The target is the bacillithiol system redox-active protein YtxJ from Bacteroidota.

Target sequence: MNWNILENLTQLEQIKQESFEKKMLVFKHSTRCIVSKMALKQFEKDFNLDNSITPYFLDLIANRHISNQIAEDYSVEHQSPQIILIENGKAIFNASHSEIDALELANL

Starting minibinder sequence: SDYERLKRLFVERLTESPDFKPATAEFLFDAYMEPRPGRGRAAYRLARLVFEHLEEEMPEFRRLMRRYRAQ

This is the structural model for those sequences.
């Protein structure tokens, strides 16, 4: 996968604006969490929608403040691991832990 | 029992992360050890990877799993 790295709060406005043209995915990952590591491994194996979804990677160890801002902006409680799909400036889908499944994104 | 000891070790290890709740860890454990309708394929696949990881990193967990499988 070709991840865009989400590491600066100023990127959140760009992500919101781009979400009006294309679905934006945020994958929240913690390197301290075994489940997060395994979920990421499985997601990367299964994800194949690069042309229709722009994927962003958020490292929660370094950037918890960005995760907290996303939770406030989109009204989605922070979880780890978690994916959030943003379209037209709104979170239209989220899944955490064992519910994270890249294959299900094709149905949205 | 070996099953209960394995579950305790699994849950304790996964909940070392502050964002991960015991009930979620128990669900993942059961998804691997007792697969059944309604738990979903994604949950089993994730749990299998977690089990593989723990067996690589935790000698006690690996030894107990080997003993459990041999019964």
């Amino acid at each position: 996968m070709n991840w865009n790295i989400l590491e600066n709060l100023t990127q959140l406005e760009q992500i919101k604006q781009e979400s009006f043209e294309k679905k934006m995915l945020v994958f929240k990952h913690s390197t301290r969490c075994i489940v997060s590591k395994m979920a990421l491994k499985q997601f990367e194996k299964d994800f194949n929608l690069d042309n229709s979804i722009t994927p962003y990677f958020l490292d929660l160890i370094a950037n918890r403040h960005i995760s907290n801002q996303i939770a406030e902006d989109y009204s989605v409680e922070h979880q780890s691991p978690q994916i959030i799909l943003i379209e037209n400036g709104k979170a239209i889908f989220n899944a955490s832990h064992s519910e994270i499944d890249a294959l299900e994104l094709a149905n949205l | 029992s070996d099953y209960e000891r394995l579950k305790r070790l699994f849950v304790e290890r996964l909940t070392e992360s502050p964002d991960f709740k015991p009930a979620t860890a128990e669900f993942l454990f059961d998804a691997y050890m007792e697969p059944r309708p309604g738990r979903g394929r994604a949950a089993y696949r994730l749990a299998r990877l977690v089990f593989e990881h723990l067996e690589e990193e935790m000698p006690e967990f690996r030894r107990l799993m080997r003993r459990y499988r041999a019964q």

All structures and changes in binding described here are computed, not measured at the bench.

## Variant 1: T24→L

Binder T24, in helix 2, rests against target H97. The predicted outcome of T24→L for engagement of the target is a large loss. The variant has no reliable bound arrangement, so its contacts cannot be read. A larger, purely hydrophobic side chain may be a poor partner for the polar histidine ring. The starting design remains the parent.

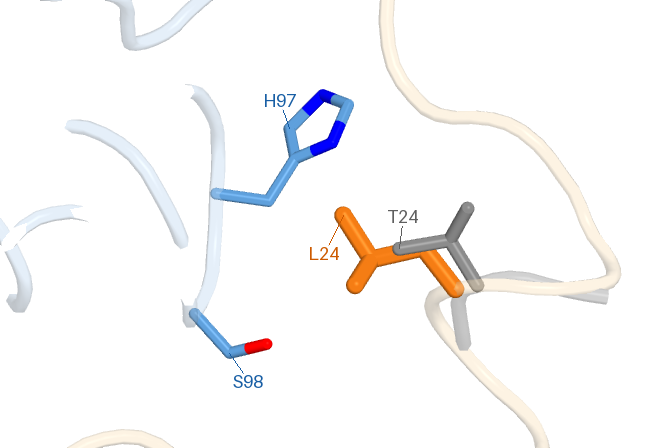
T24→L laid onto the parent's pose near target H97 and S98, with the old side chain gray, the new one orange and target residues blue. Dashes in these pictures mark polar contacts in a single prediction; only those that persist from model to model count as bonds in the text.

## Variant 2: D19→L

Binder loop residue D19 forms a salt bridge with target R64 and touches target S80. With D19→L, the binder is predicted to bind more weakly than the parent. Its placement becomes uncertain. Leucine can neither pair with a charge nor hydrogen-bond through its side chain, which probably matters at this polar patch. D19 stays.

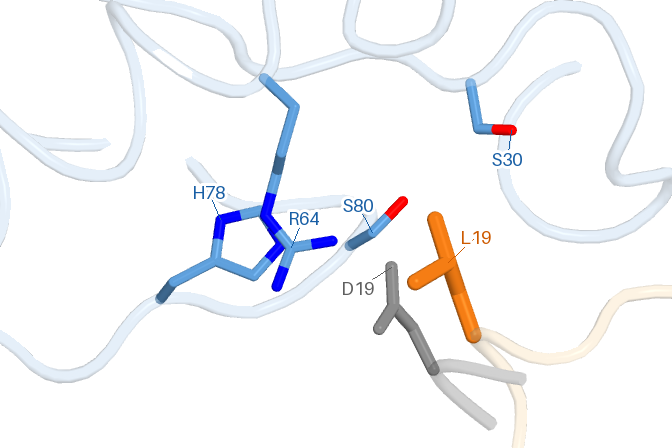
D19→L beside target S30, R64, H78 and S80.

## Variant 3: D19→E + F20→H

In the binder's loop, D19 meets target R64 and S80, while F20 lies against target V35 and H97. For predicted binding, D19→E + F20→H is essentially inconsequential. E19 hydrogen-bonds to target S30 and S80, H20 touches target C33 and V35, and binder T24 loses contact with target H97. The new interactions may offset the lost ones, though the two mutations cannot be separated. Neither is kept.

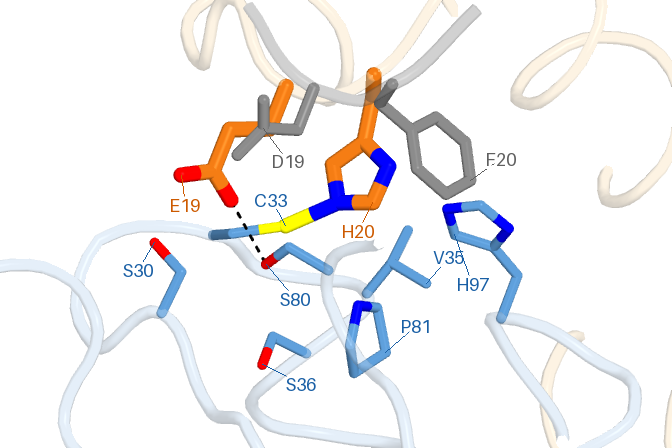
D19→E + F20→H among target residues including S30, C33, V35, S80 and H97.

## Variant 4: A43→R + L54→P

Binder A43 and L54, both in helix 3, only graze target S98 and I34, respectively. The computed outcome of A43→R + L54→P is a large loss of engagement. No dependable complex emerges. Proline may disrupt the helix, and arginine may crowd a space suited to alanine; either could be responsible. The parent is unchanged.

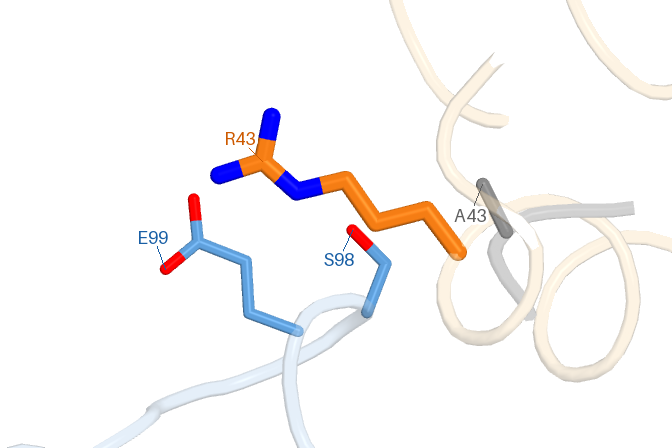
A43→R laid onto the parent's pose, beside target S98 and E99.

## Variant 5: T24→E + A42→S

Binder T24 touches target H97, and binder A42, in helix 3, sits against target D101. With T24→E + A42→S, the binder is predicted to bind more strongly than the parent. S42 keeps the D101 contact and adds a hydrogen bond to the backbone of target S98, while E24 only brushes target Q79 and H97. The added bond, gained with little extra bulk, is a plausible reason, but neither mutation is tested alone. Both carry forward into the new parent.

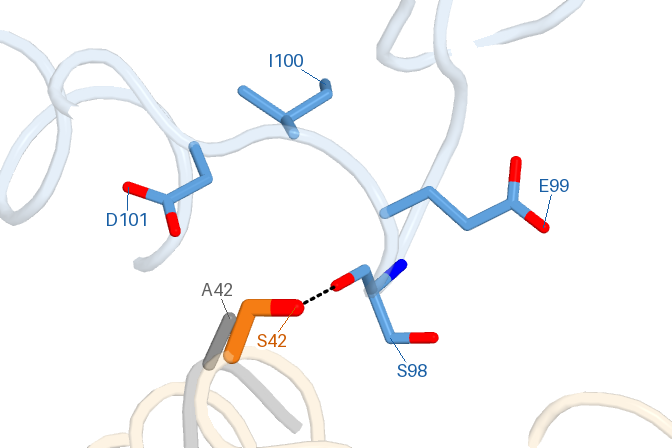
A42→S beside target S98, E99, I100 and D101.

## Variant 6: L46→R + L49→V

On binder helix 3, L46 nestles against target M38, A39 and S98, and L49 against target M38 and Q42. For modelled binding, L46→R + L49→V is very harmful. The binder can no longer be placed with confidence. Arginine likely pushes a charge into a largely nonpolar contact, and valine may fall short of M38. Both leucines stay.

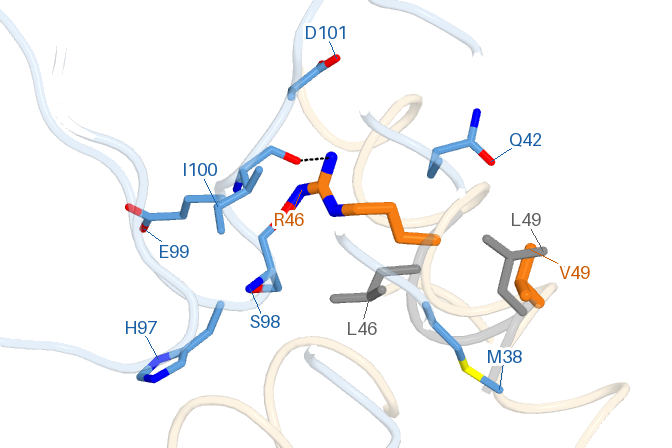
L46→R + L49→V with target M38, Q42 and the stretch from H97 to D101.

## Variant 7: D19→N + H53→F

Binder D19 pairs with target R64 and touches target S80; binder H53, in helix 3, covers target I34 and M38. The predicted outcome of D19→N + H53→F is a large loss, with no trustworthy structure to inspect. Asparagine removes the negative charge, while phenylalanine replaces a polar ring with a larger nonpolar one. Either change could account for the result, and both are dropped.

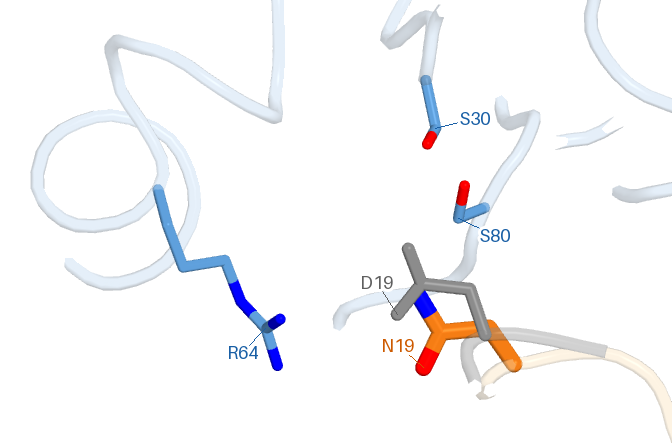
D19→N beside target S30, R64 and S80.

## Variant 8: A43→W

Binder A43 makes only glancing contact with target S98. With A43→W, the binder is expected to bind far more weakly than the parent. Its position on the target is unresolved. Both variants with a large residue here fare badly, suggesting that there is little room despite alanine's light contact. A43 stays.

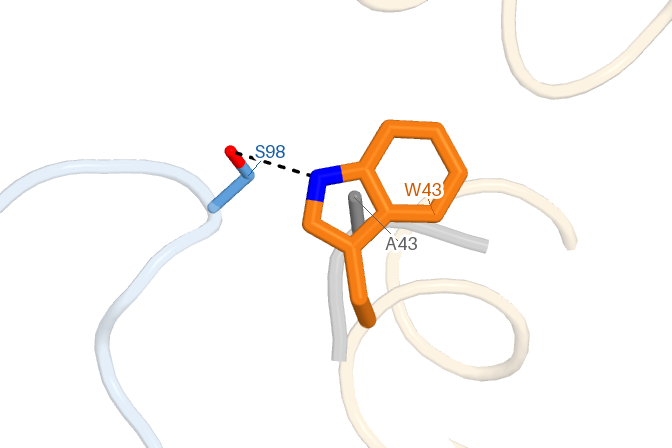
A43→W beside target S98.

## Variant 9: S17→M + F20→S

In the binder's loop, S17 touches target C33, and F20 touches target V35 and H97. For predicted binding, S17→M + F20→S makes little difference. M17 reaches target R32 as well as C33, S20 just skims C33, and binder K21 gains a hydrogen bond to target Q79. These gains may compensate for the missing ring, or phenylalanine may contribute little to begin with. The parent is retained.

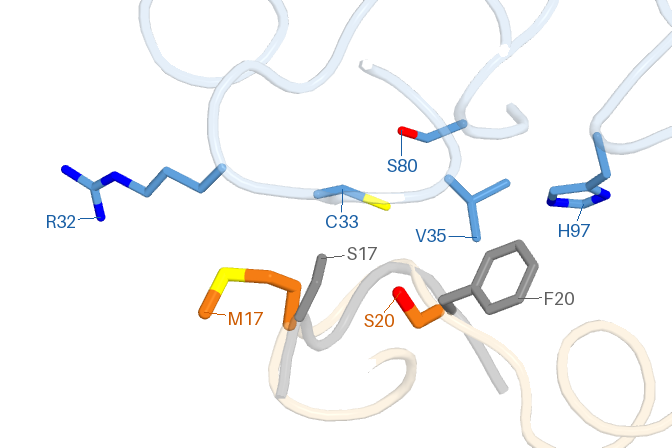
S17→M + F20→S with target R32, C33, V35, S80 and H97.

## Variant 10: F20→I

The ring of binder F20 leans on target V35 and H97. The predicted outcome of F20→I for engagement of the target is a large improvement. I20 fits against target C33 and V35, and binder D19 gains a hydrogen bond to target S80. A compact, branched hydrophobe probably suits this spot better than a ring or a small polar residue, and may let the loop settle. This variant becomes the parent.

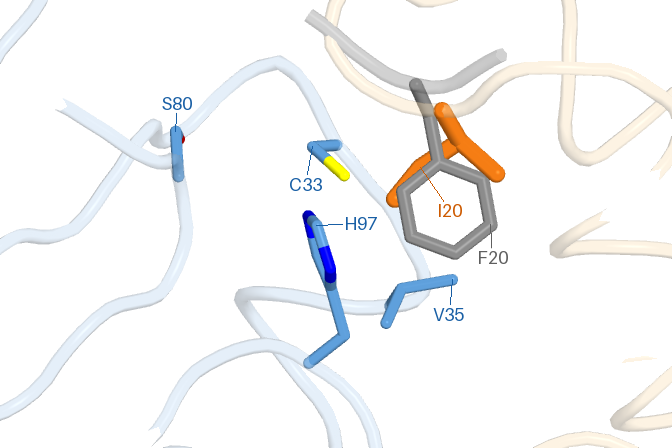
F20→I with target C33, V35, S80 and H97.

## Variant 11: A23→S

Binder A23, in helix 2, has no consistent contact with the target. With A23→S, the binder is predicted to bind about as strongly as the parent. Serine finds no lasting partner either, which likely explains the indifference. Elsewhere, binder V50 picks up target I34, and binder R45 loses a salt bridge to target D101. The mutation is not kept.

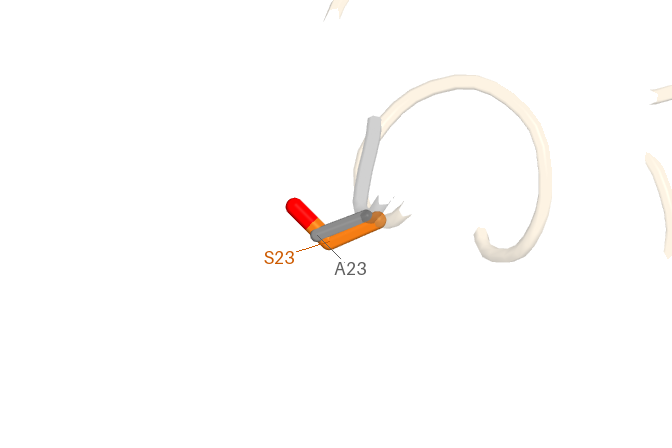
A23→S, with no target residue near enough to be drawn.

## Variant 12: L46→Y

Binder L46 sits among target M38, A39 and S98. For computed binding, L46→Y is very harmful. No convincing bound arrangement remains. Tyrosine's long ring and hydroxyl probably cannot fit where leucine does. Together with the earlier arginine variant, this suggests a site that tolerates little added size or polarity. L46 stays.

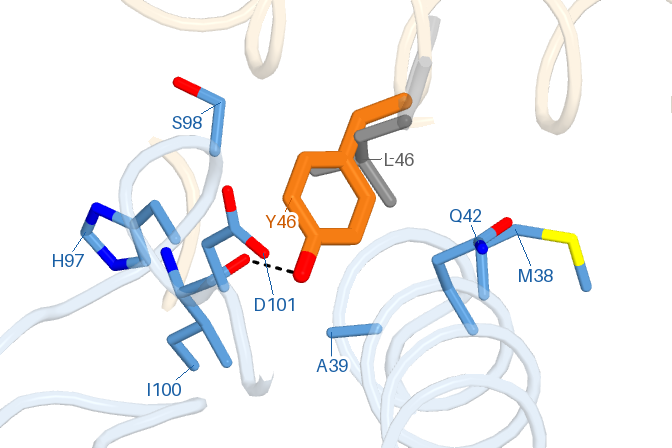
L46→Y among target residues including M38, A39, Q42 and S98.

## Variant 13: H53→V

Binder H53 lies over target I34 and M38. With H53→V, the binder is predicted to bind more weakly than the parent. Valine touches the same residues. Binder R45 loses its salt bridge to target D101, but that also happens without penalty in variant 11, so the contacts do not explain the decline. H53 stays.

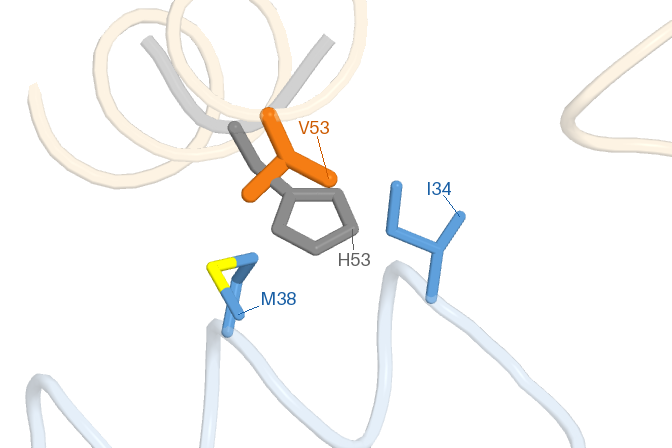
H53→V against target I34 and M38.

## Variant 14: D19→I

In the current parent, binder D19 touches target S80 and hydrogen-bonds to it. The modelled outcome of D19→I is a large loss of engagement. I19 contacts target C33 instead, while binder S17 loses its own contact with C33. As with leucine here, a hydrocarbon side chain seems unable to replace the carboxylate's polar interactions. The mutation is dropped.

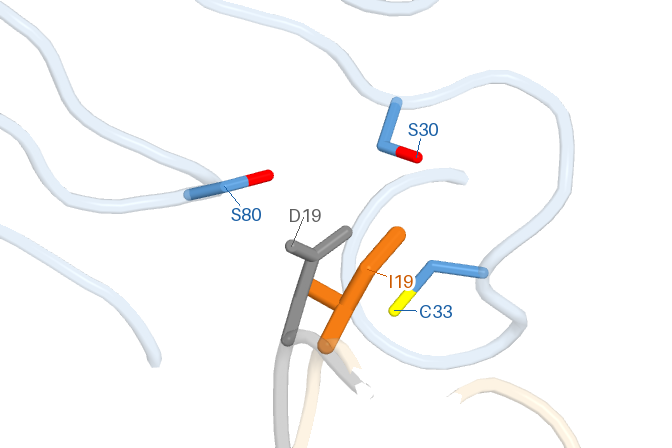
D19→I beside target S30, C33 and S80.

## Variant 15: V50→L

Binder V50, in helix 3, touches target M38 in the parent. For predicted binding, V50→L is beneficial. L50 spans target I34, V35 and M38, and binder L14 also gains contact with I34. The longer side chain likely fills this hydrophobic patch more completely, and leucine's greater preference for helices may help. This variant becomes the parent.

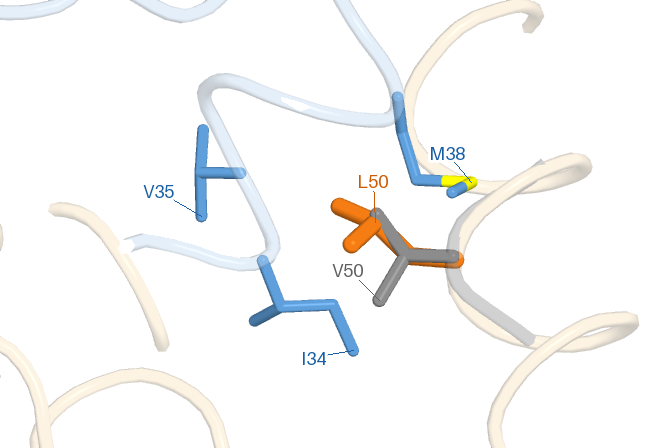
V50→L against target I34, V35 and M38.

## Variant 16: I20→V + H53→V

Binder I20 now contacts target C33, V35 and H97, and binder H53 contacts target I34 and M38. With I20→V + H53→V, the binder is predicted to bind far more weakly than the parent. V20 holds only V35, V53 keeps both partners, and binder R45 loses contact with target Q42. H53→V alone is less damaging in an earlier parent, so shortening residue 20 probably adds to the loss. Neither mutation is kept.

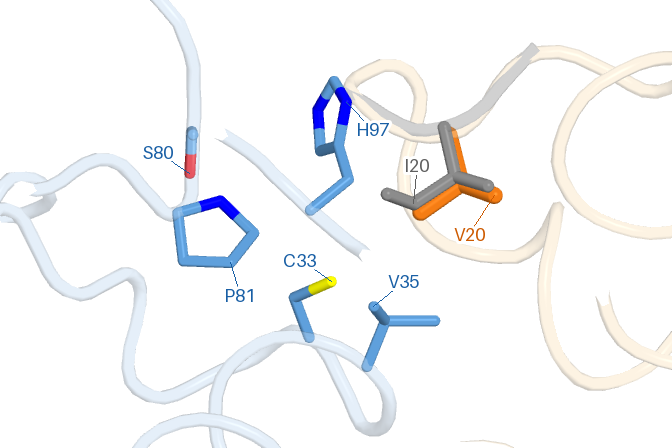
I20→V with target C33, V35, S80, P81 and H97.

## Final design

The best design is variant 15, carrying F20→I + T24→E + A42→S + V50→L. It is predicted to bind far better than the starting design, and its interface is modelled with confidence.

Final sequence: SDYERLKRLFVERLTESPDIKPAEAEFLFDAYMEPRPGRGRSAYRLARLLFEHLEEEMPEFRRLMRRYRAQ

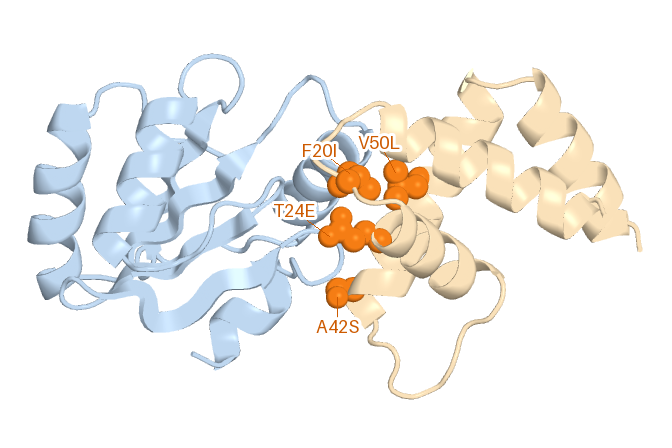
The whole final complex, with the target pale blue, the binder pale orange and the side chains that differ from the start as orange spheres.

## What the target wants from a binder

The predictions favor well-fitted aliphatic side chains around the target's hydrophobic patch of C33, I34, V35 and M38. Binder I20 and L50 have the clearest support, since each improves predicted binding as a single mutation. Binder L14, L28, L46 and L49 extend this surface, with R13, S17 and H53 also in contact. Histidine is preferred over valine at position 53.

Around that patch, the predictions favor polar partners. Binder position 19 suits an acidic residue facing target S80, and binder R45 forms a salt bridge with target D46. In the final model, binder E24 hydrogen-bonds to target H97 and binder S42 to the backbone of target S98, although their benefit is seen only as a pair.

The changes to avoid in the binder are aliphatic residues at 19, leucine at 24, bulk at 43, and larger, more polar residues at 46. Valine at 20 or 49, asparagine at 19, phenylalanine at 53 and proline at 54 also deserve caution, though each appears only alongside a second mutation.